Redesigning a nanobody against a Burkholderiales thioesterase family protein

The target is a thioesterase family protein from Burkholderiales: MLKLVDDGSPPGPVLFEAVLPVRWGDLDADGHVNNTVMLRYAEEARMQWAAALKLQAEAPDRMPVVAAIACSFHAPVHHPATLRIRVSCSRVGRSSLDLTFAIDALEANAARSCATAYAVWVWVDQATRKSVPIPAPLRALCETPLPA

The starting nanobody, numbered sequentially along the chain: QVQLQESGGGLVQAGGSLRLSCAASGRSLSTYAVGWFRQAPGKEREFVAAISSDGGTTKYVDSVKGRFTISRDNSKNTVYLEMNSLKPEDTAVYYCGAFMANIGVKSKPSDFRYWGQGTQVTVSS

In silico complex, binder last:
Amino acid sequence: MLKLVDDGSPPGPVLFEAVLPVRWGDLDADGHVNNTVMLRYAEEARMQWAAALKLQAEAPDRMPVVAAIACSFHAPVHHPATLRIRVSCSRVGRSSLDLTFAIDALEANAARSCATAYAVWVWVDQATRKSVPIPAPLRALCETPLPA
Amino acid sequence: QVQLQESGGGLVQAGGSLRLSCAASGRSLSTYAVGWFRQAPGKEREFVAAISSDGGTTKYVDSVKGRFTISRDNSKNTVYLEMNSLKPEDTAVYYCGAFMANIGVKSKPSDFRYWGQGTQVTVSS
């Protein structure tokens, strides 16, 4: 179900790109971004993607929950920095998505892989909490291949 | 799913102007960055201009800077390319592409998820 990908490359088509600044408060005492904050960047990208798709408005009867998260760390992140988080889907189930987040630090004309985050995103009925199909526009996007 | 349709192409003499439109349907462009690309016969699709989803960032290939202007009107779900001082080397099929992002722009065709069918621009000398 959840698969760790260590090479920093997206496992499939990029569905959303978020560019986010590292904040001073994201650092730990050693001067690096705290490991758990890397997961918050992935969460922010996922939620911005959900808002861009208008998932709450188009499927108000259901809500997403995260069933599992993981992160593979490739390089430390410092401040100041600008991150690029590319969201991909590696598996589409009936009620779940396996999402991968490639987290890169942006440099002049290049990007350096810093972490890969993973999440299992599950959809449940708002009232009953039973699993339900993922919203149709999200399924369509995740199943549509990129044009050549 | 967003569908893109270009319009506004045609035949124009060198030094002339055209305005291309990239109209979207199916979804709002307000969360999509949009790029214009062009392809001359026998050549690969090349970057022309791009605009971020909020319109705050634009990028142009050097050969069109000062002559072309990209803009967007999210209320009309449309992105425009104003082309002034046209040259014969601008002759190509122009395509718009889109990808979903919070900010920023891209200039590689492989970065764009959705494409229109293209509109022909021909500049006679």
């Amino acid at each position: 179900m959840l698969k760790l990908v260590d090479d920093g490359s997206p496992p499939g088509p990029v569905l959303f790109e978020a560019v986010l600044p590292v904040r001073w408060g994201d650092l730990d005492a050693d001067g690096h971004v705290n490991n758990t904050v890397m997961l918050r960047y992935a969460e922010e990208a996922r939620m911005q993607w959900a808002a861009a798709l208008k998932l709450q408005a188009e499927a108000p009867d259901r809500m997403p929950v995260v069933a599992a998260i993981a992160c593979s760390f490739h390089a430390p992140v410092h401040h100041p920095a600008t991150l690029r988080i590319r969201v991909s889907c590696s598996r589409v189930g009936r009620s779940s998505l396996d999402l991968t987040f490639a987290i890169d630090a942006l440099e002049a004309n290049a990007a350096r892989s810093c972490a890969t985050a993973y999440a299992v995103w599950v959809w449940v009925d708002q009232a009953t909490r039973k699993s339900v199909p993922i919203p149709a526009p999200l399924r369509a996007l995740c199943e549509t291949p990129l044009p050549a | 799913q967003v569908q893109l349709q270009e319009s506004g192409g045609g035949l124009v003499q060198a030094g002339g102007s055209l305005r291309l439109s990239c109209a979207a349907s199916g979804r709002s462009l307000s969360t999509y960055a949009v790029g214009w690309f062009r392809q001359a016969p026998g050549k690969e699709r090349e970057f022309v201009a791009a605009i971020s989803s909020d319109g705050g960032t634009t990028k142009y290939v050097d050969s069109v800077k000062g002559r072309f202007t990209i803009s967007r009107d999210n209320s009309k779900n449309t992105v425009y390319l104003e082309m002034n001082s046209l040259k014969p080397e601008d002759t190509a099929v122009y395509y718009c592409g889109a990808f979903m992002a919070n900010i920023g722009v891209k200039s590689k065709p492989s970065d764009f998820r959705y494409w229109g069918q293209g509109t022909q621009v021909t500049v006679s000398s």

All structures and outcomes here were computed, and none was measured.

The first design combined A101Y, I103V and R113K in the binder's CDR3. A101 had rested against target E17 and I103 against V19, while R113 hydrogen-bonded to the backbone of L141 and T144 and leaned on L146. Predicted engagement of the target waned sharply, leaving no reliable bound model. Tyrosine may have crowded E17, or lysine may have failed to reproduce arginine's hydrogen bonds. The starting sequence remained the working design.

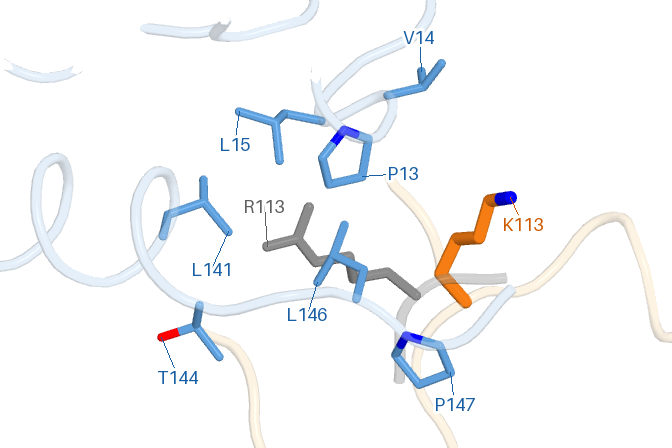
R113K near target L141, T144 and L146, with the old side chain gray, the new one orange and target residues blue. In every panel, a dashed line is a polar contact in that particular model; only those that persist from model to model count as bonds in the text.

S110A replaced a CDR3 serine that had no lasting contact with the target. Predicted binding was essentially preserved. Alanine made no lasting contact either, which probably explains the indifference, and it was not adopted.

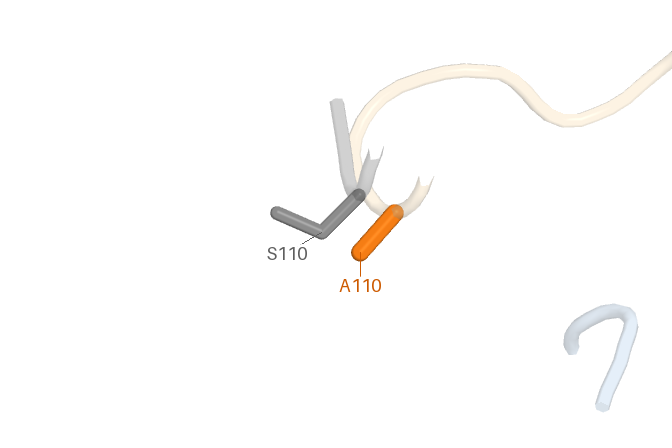
S110A, with no target residue close enough to draw.

Next came A101S, N102T and K106Y. Binder A101 had lain against target E17, and K106 formed a salt bridge to it while sitting near R84. N102 paired backbones with E17, rested on A18, and hydrogen-bonded to Q48 and the V19 backbone. Predicted affinity fell far below that of the working design. No dependable complex emerged, possibly because the shorter, branched threonine could not supply asparagine's hydrogen bonds. All three were dropped.

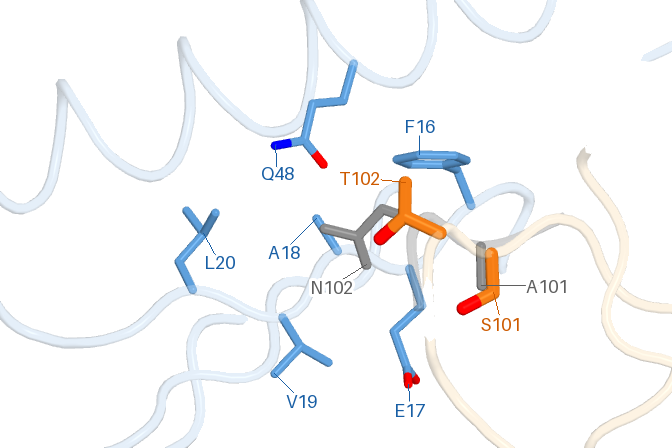
N102T and A101S beside target E17, A18, V19 and Q48.

T31S in CDR1 was tried with A101S and I103L. The old residues had touched target A52, E17 and V19, respectively. Modelled engagement intensified, and this became the working design. S31 kept the A52 contact, L103 only grazed V19, and S101 added a hydrogen bond to the E17 backbone. That bond is a plausible source of the gain, although no replacement was tested alone.

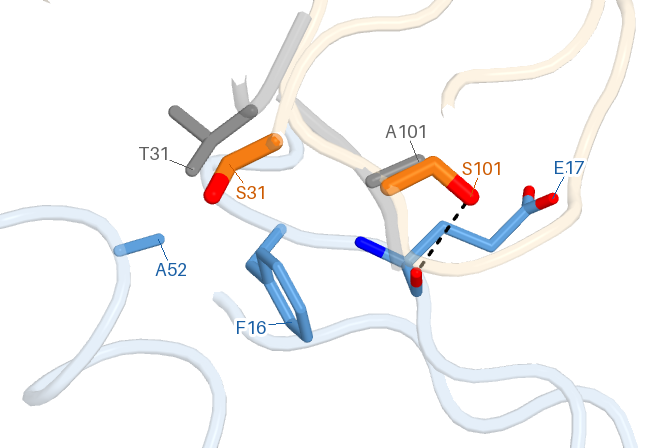
A101S and T31S with target F16, E17 and A52.

S31L, N102S and G104S followed. Binder S31 had sat against target A52, N102 held its network with E17 through V19 and Q48, and G104 brushed E17 and V19. Predicted binding was greatly diminished, and the set was discarded. Without a trustworthy pose the cause is uncertain, but serine lacks asparagine's amide, and the other two replacements added bulk close to the target.

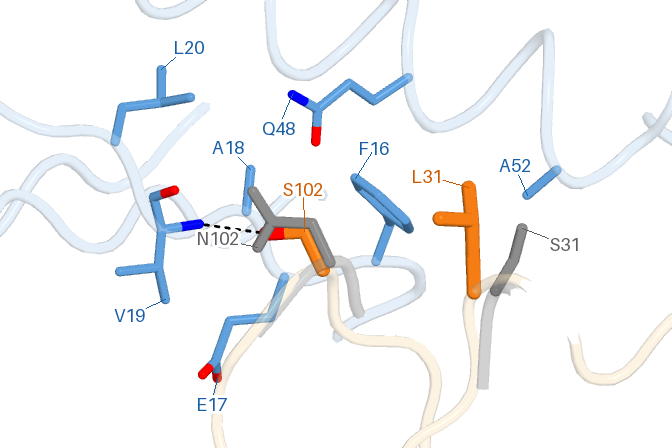
N102S and S31L near target E17, V19, Q48 and A52.

Another design carried S101E, K106E and R113Y. S101 had hydrogen-bonded to the target's E17 backbone, K106 paired with the E17 side chain, and R113 bonded to the L141 backbone. Computed affinity stood far below the working design's, with no credible binding arrangement. Glutamate at 101 would put a negative charge directly against E17, and tyrosine lacks arginine's guanidinium group, so either could have contributed. Nothing was kept.

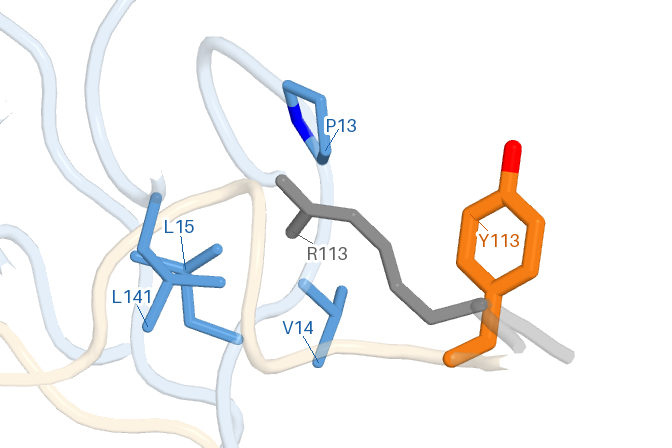
R113Y laid onto the earlier design's pose, near target P13, V14, L15 and L141.

S101A and L103I restored two starting residues, alongside N102S. All three positions had faced the target strand from E17 to V19, with N102 also reaching Q48. Predicted engagement dropped steeply, no reliable complex formed, and the design was set aside. Since A101 and I103 had been compatible with a bound model at the start, suspicion falls mainly on losing the asparagine.

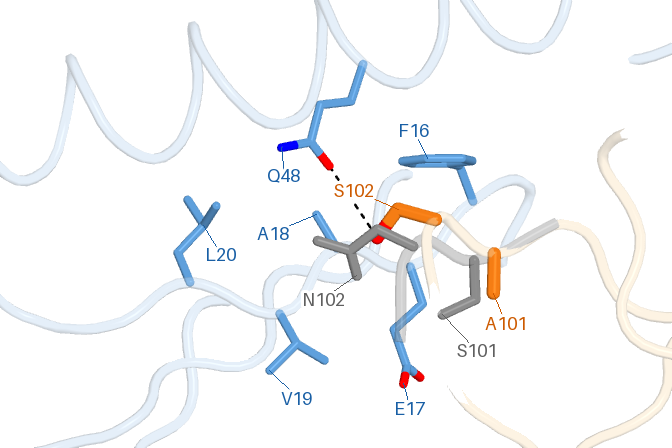
N102S and S101A beside target F16 through L20 and Q48.

S31T, F99D and R113V changed binder residues that had, in turn, rested on target A52, skimmed E17 and bonded to the L141 backbone. Binding was predicted to be much diminished, and none was retained. The placement was too uncertain to interpret, but aspartate could repel E17, and valine's side chain cannot donate a hydrogen bond.

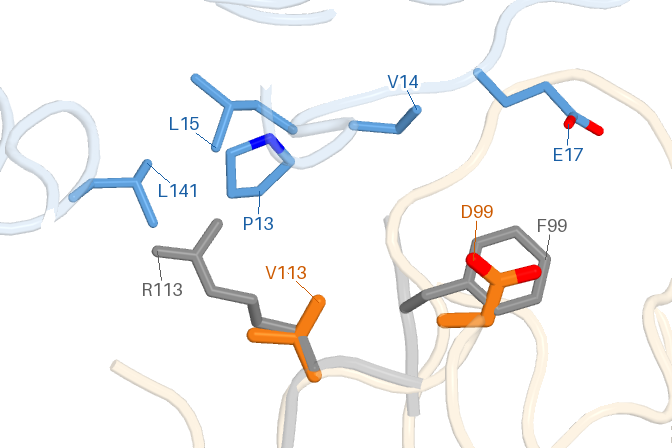
R113V and F99D laid onto the earlier design's pose, near target L15, E17 and L141.

M100N, S101M and N102V rewrote the stretch of CDR3 that hydrogen-bonded to the target's E17 backbone. M100 had also nestled against F16, A52 and L53, and N102 bonded to V19 and Q48. Expected affinity lay far below the working design's, with no convincing pose. The likely trouble was inverted chemistry: a polar residue facing a hydrophobic patch, and nonpolar ones where side chains had made hydrogen bonds. The working design stayed unchanged.

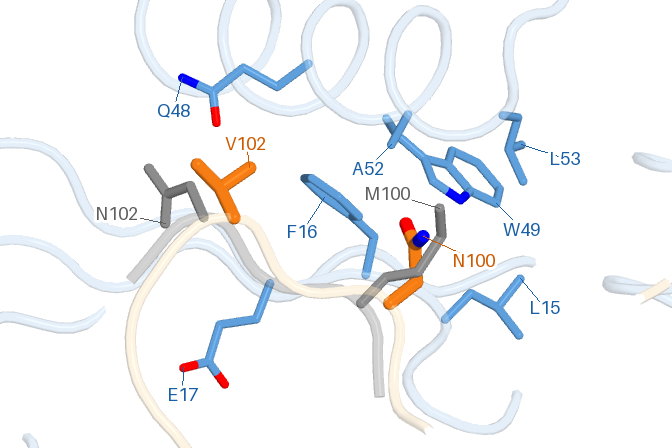
N102V and M100N near target F16, E17, Q48, A52 and L53.

K106E was then tried alone. The lysine had formed a salt bridge with target E17 but lay close to the like-charged R84. Predicted engagement intensified greatly, making this the working design. E106 formed salt bridges with target R84 and R86, and binder D111 gained one with R86. Pairing with the arginines apparently outweighed the cost of sitting against E17. This also suggests that S101E, R113Y or both had undermined the earlier design containing K106E.

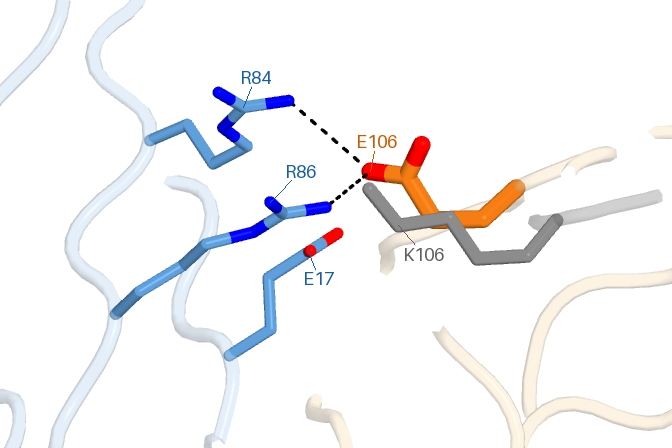
K106E among target E17, R84 and R86.

R27N in CDR1 came with F99L and Y114I. R27 had lightly touched target A52, L53 and P137, F99 lay against E17, and Y114 grazed L141. Modelled binding was greatly diminished, so these were left behind. N27 and I114 made no stable contact, and binder R113 shifted from target L146 to P13 and L15. However, L99 contacted both V14 and E17, and S101 gained a hydrogen bond to E17, so the contacts do not readily explain so large a loss.

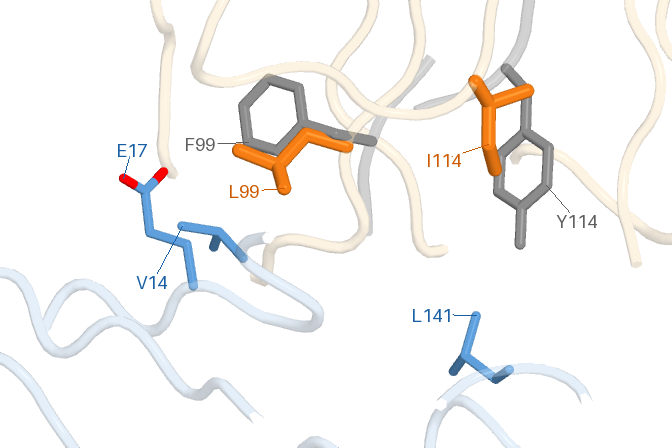
F99L and Y114I with target V14, E17 and L141.

R27K, D111E and F112I were combined next. Binder R27 had brushed target A52, L53 and P137, D111 paired with R86, and F112 had no lasting contact. Predicted affinity rose above that of the working design, and all three were carried forward. The new residues made only glancing contacts: K27 with E58, E111 with V14 and L146, and I112 with L146 and P147.

The other shifts were mixed. Binder F99 gained packing on target V14, R113 gained packing on L141, and S101 added a hydrogen bond to E17. E106 moved away from E17, while the salt bridges from 106 to R84 and from 111 to R86 disappeared. A better-seated loop with less repulsion may explain the gain, but no single replacement can be credited.

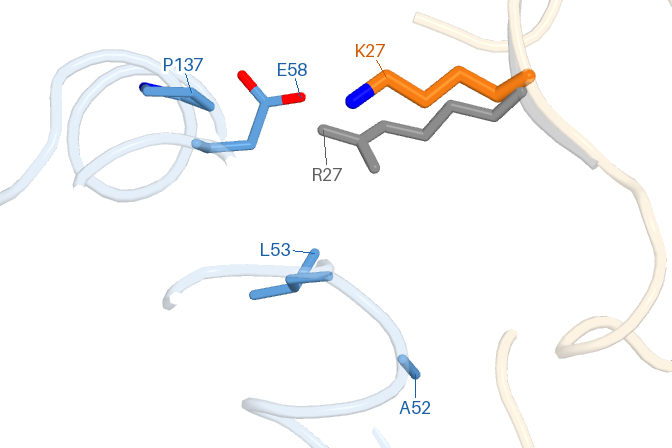
R27K near target A52, L53, E58 and P137.

V105P, E111V and R113A followed. V105 had skimmed target E17 and E111 had skimmed V14 and L146, whereas R113 lay against L141 and L146 and bonded to the T144 backbone. Computed engagement waned severely, without a dependable complex, and the set was dropped. Alanine would give up most of arginine's reach, and proline may have distorted the loop.

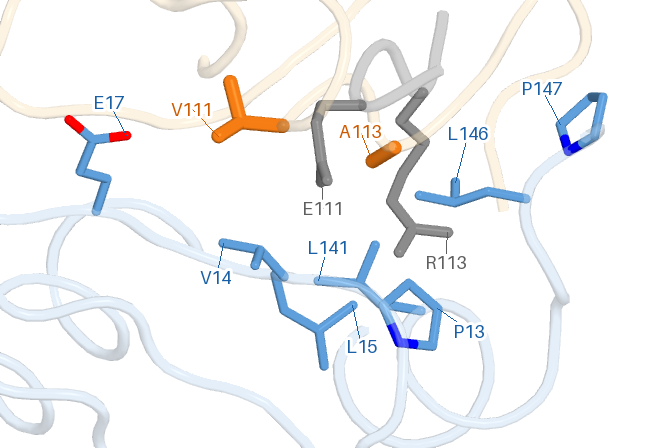
R113A and E111V near target V14, L141, L146 and P147.

F99Y, L103P and S110T altered a phenylalanine resting on target V14 and E17, and two residues just grazing V19 and L146, respectively. Predicted binding was much diminished, and the working design stood. No reliable pose was available to show why. Proline directly after N102 could have strained the backbone pairing, or tyrosine's hydroxyl may not have fitted.

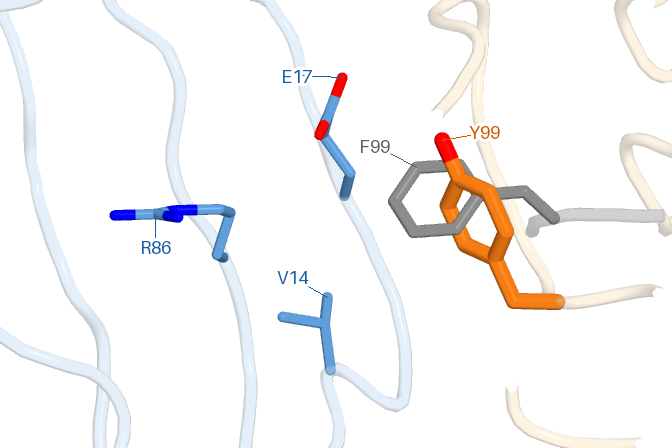
F99Y with target V14, E17 and R86.

N102V, E111W and R113W replaced the asparagine bonded to target E17, V19 and Q48, the glutamate brushing V14 and L146, and the arginine holding L141, T144 and L146. Predicted affinity stood far below the working design's, with no credible bound model, and none was kept. Losing both polar anchors while adding two bulky rings was probably too disruptive.

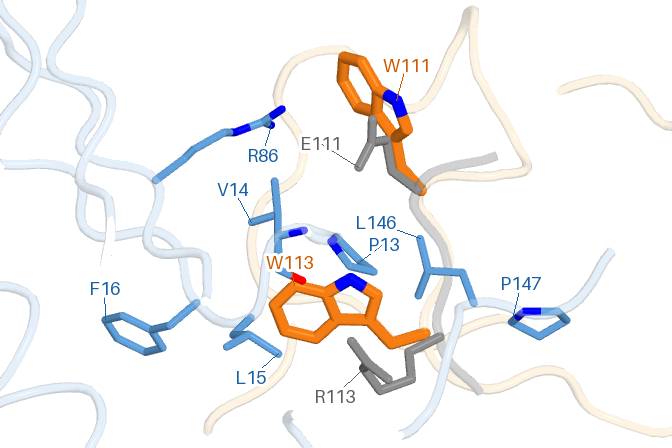
R113W and E111W laid onto the earlier design's pose, near target V14, R86, L146 and P147.

The best design overall carried R27K, T31S, A101S, I103L, K106E, D111E and F112I. It had a confidently modelled interface and was predicted to bind far better than the start: QVQLQESGGGLVQAGGSLRLSCAASGKSLSSYAVGWFRQAPGKEREFVAAISSDGGTTKYVDSVKGRFTISRDNSKNTVYLEMNSLKPEDTAVYYCGAFMSNLGVESKPSEIRYWGQGTQVTVSS

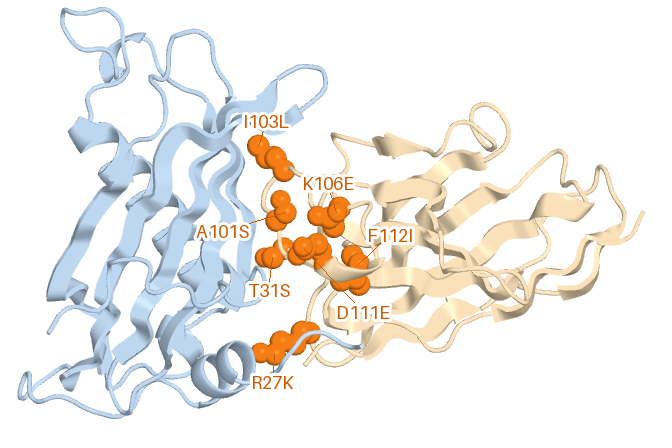
The final complex, with the target pale blue, the binder pale orange and side chains that differ from the start as orange spheres.

For this target, the predictions favor a CDR3 that pairs with the strand around E17. That means a hydrophobic M100 against target F16, A52 and L53, a small hydrogen-bonding S101 at E17, and N102 reaching V19 and Q48. They favor an acid at binder position 106 facing target R86, the only gain traced to a single replacement. Around this core, binder F99 covers V14 and E17, a small residue at 31 meets A52, R113 holds L141, T144 and L146, and framework W115 rests on P147.

The predictions argue against replacing N102 or R113, even conservatively. They also discourage bulk or negative charge at 101, aspartate at 99, and proline at 103 or 105. These cautions all come from combined replacements, so each is less certain than the preference for E106.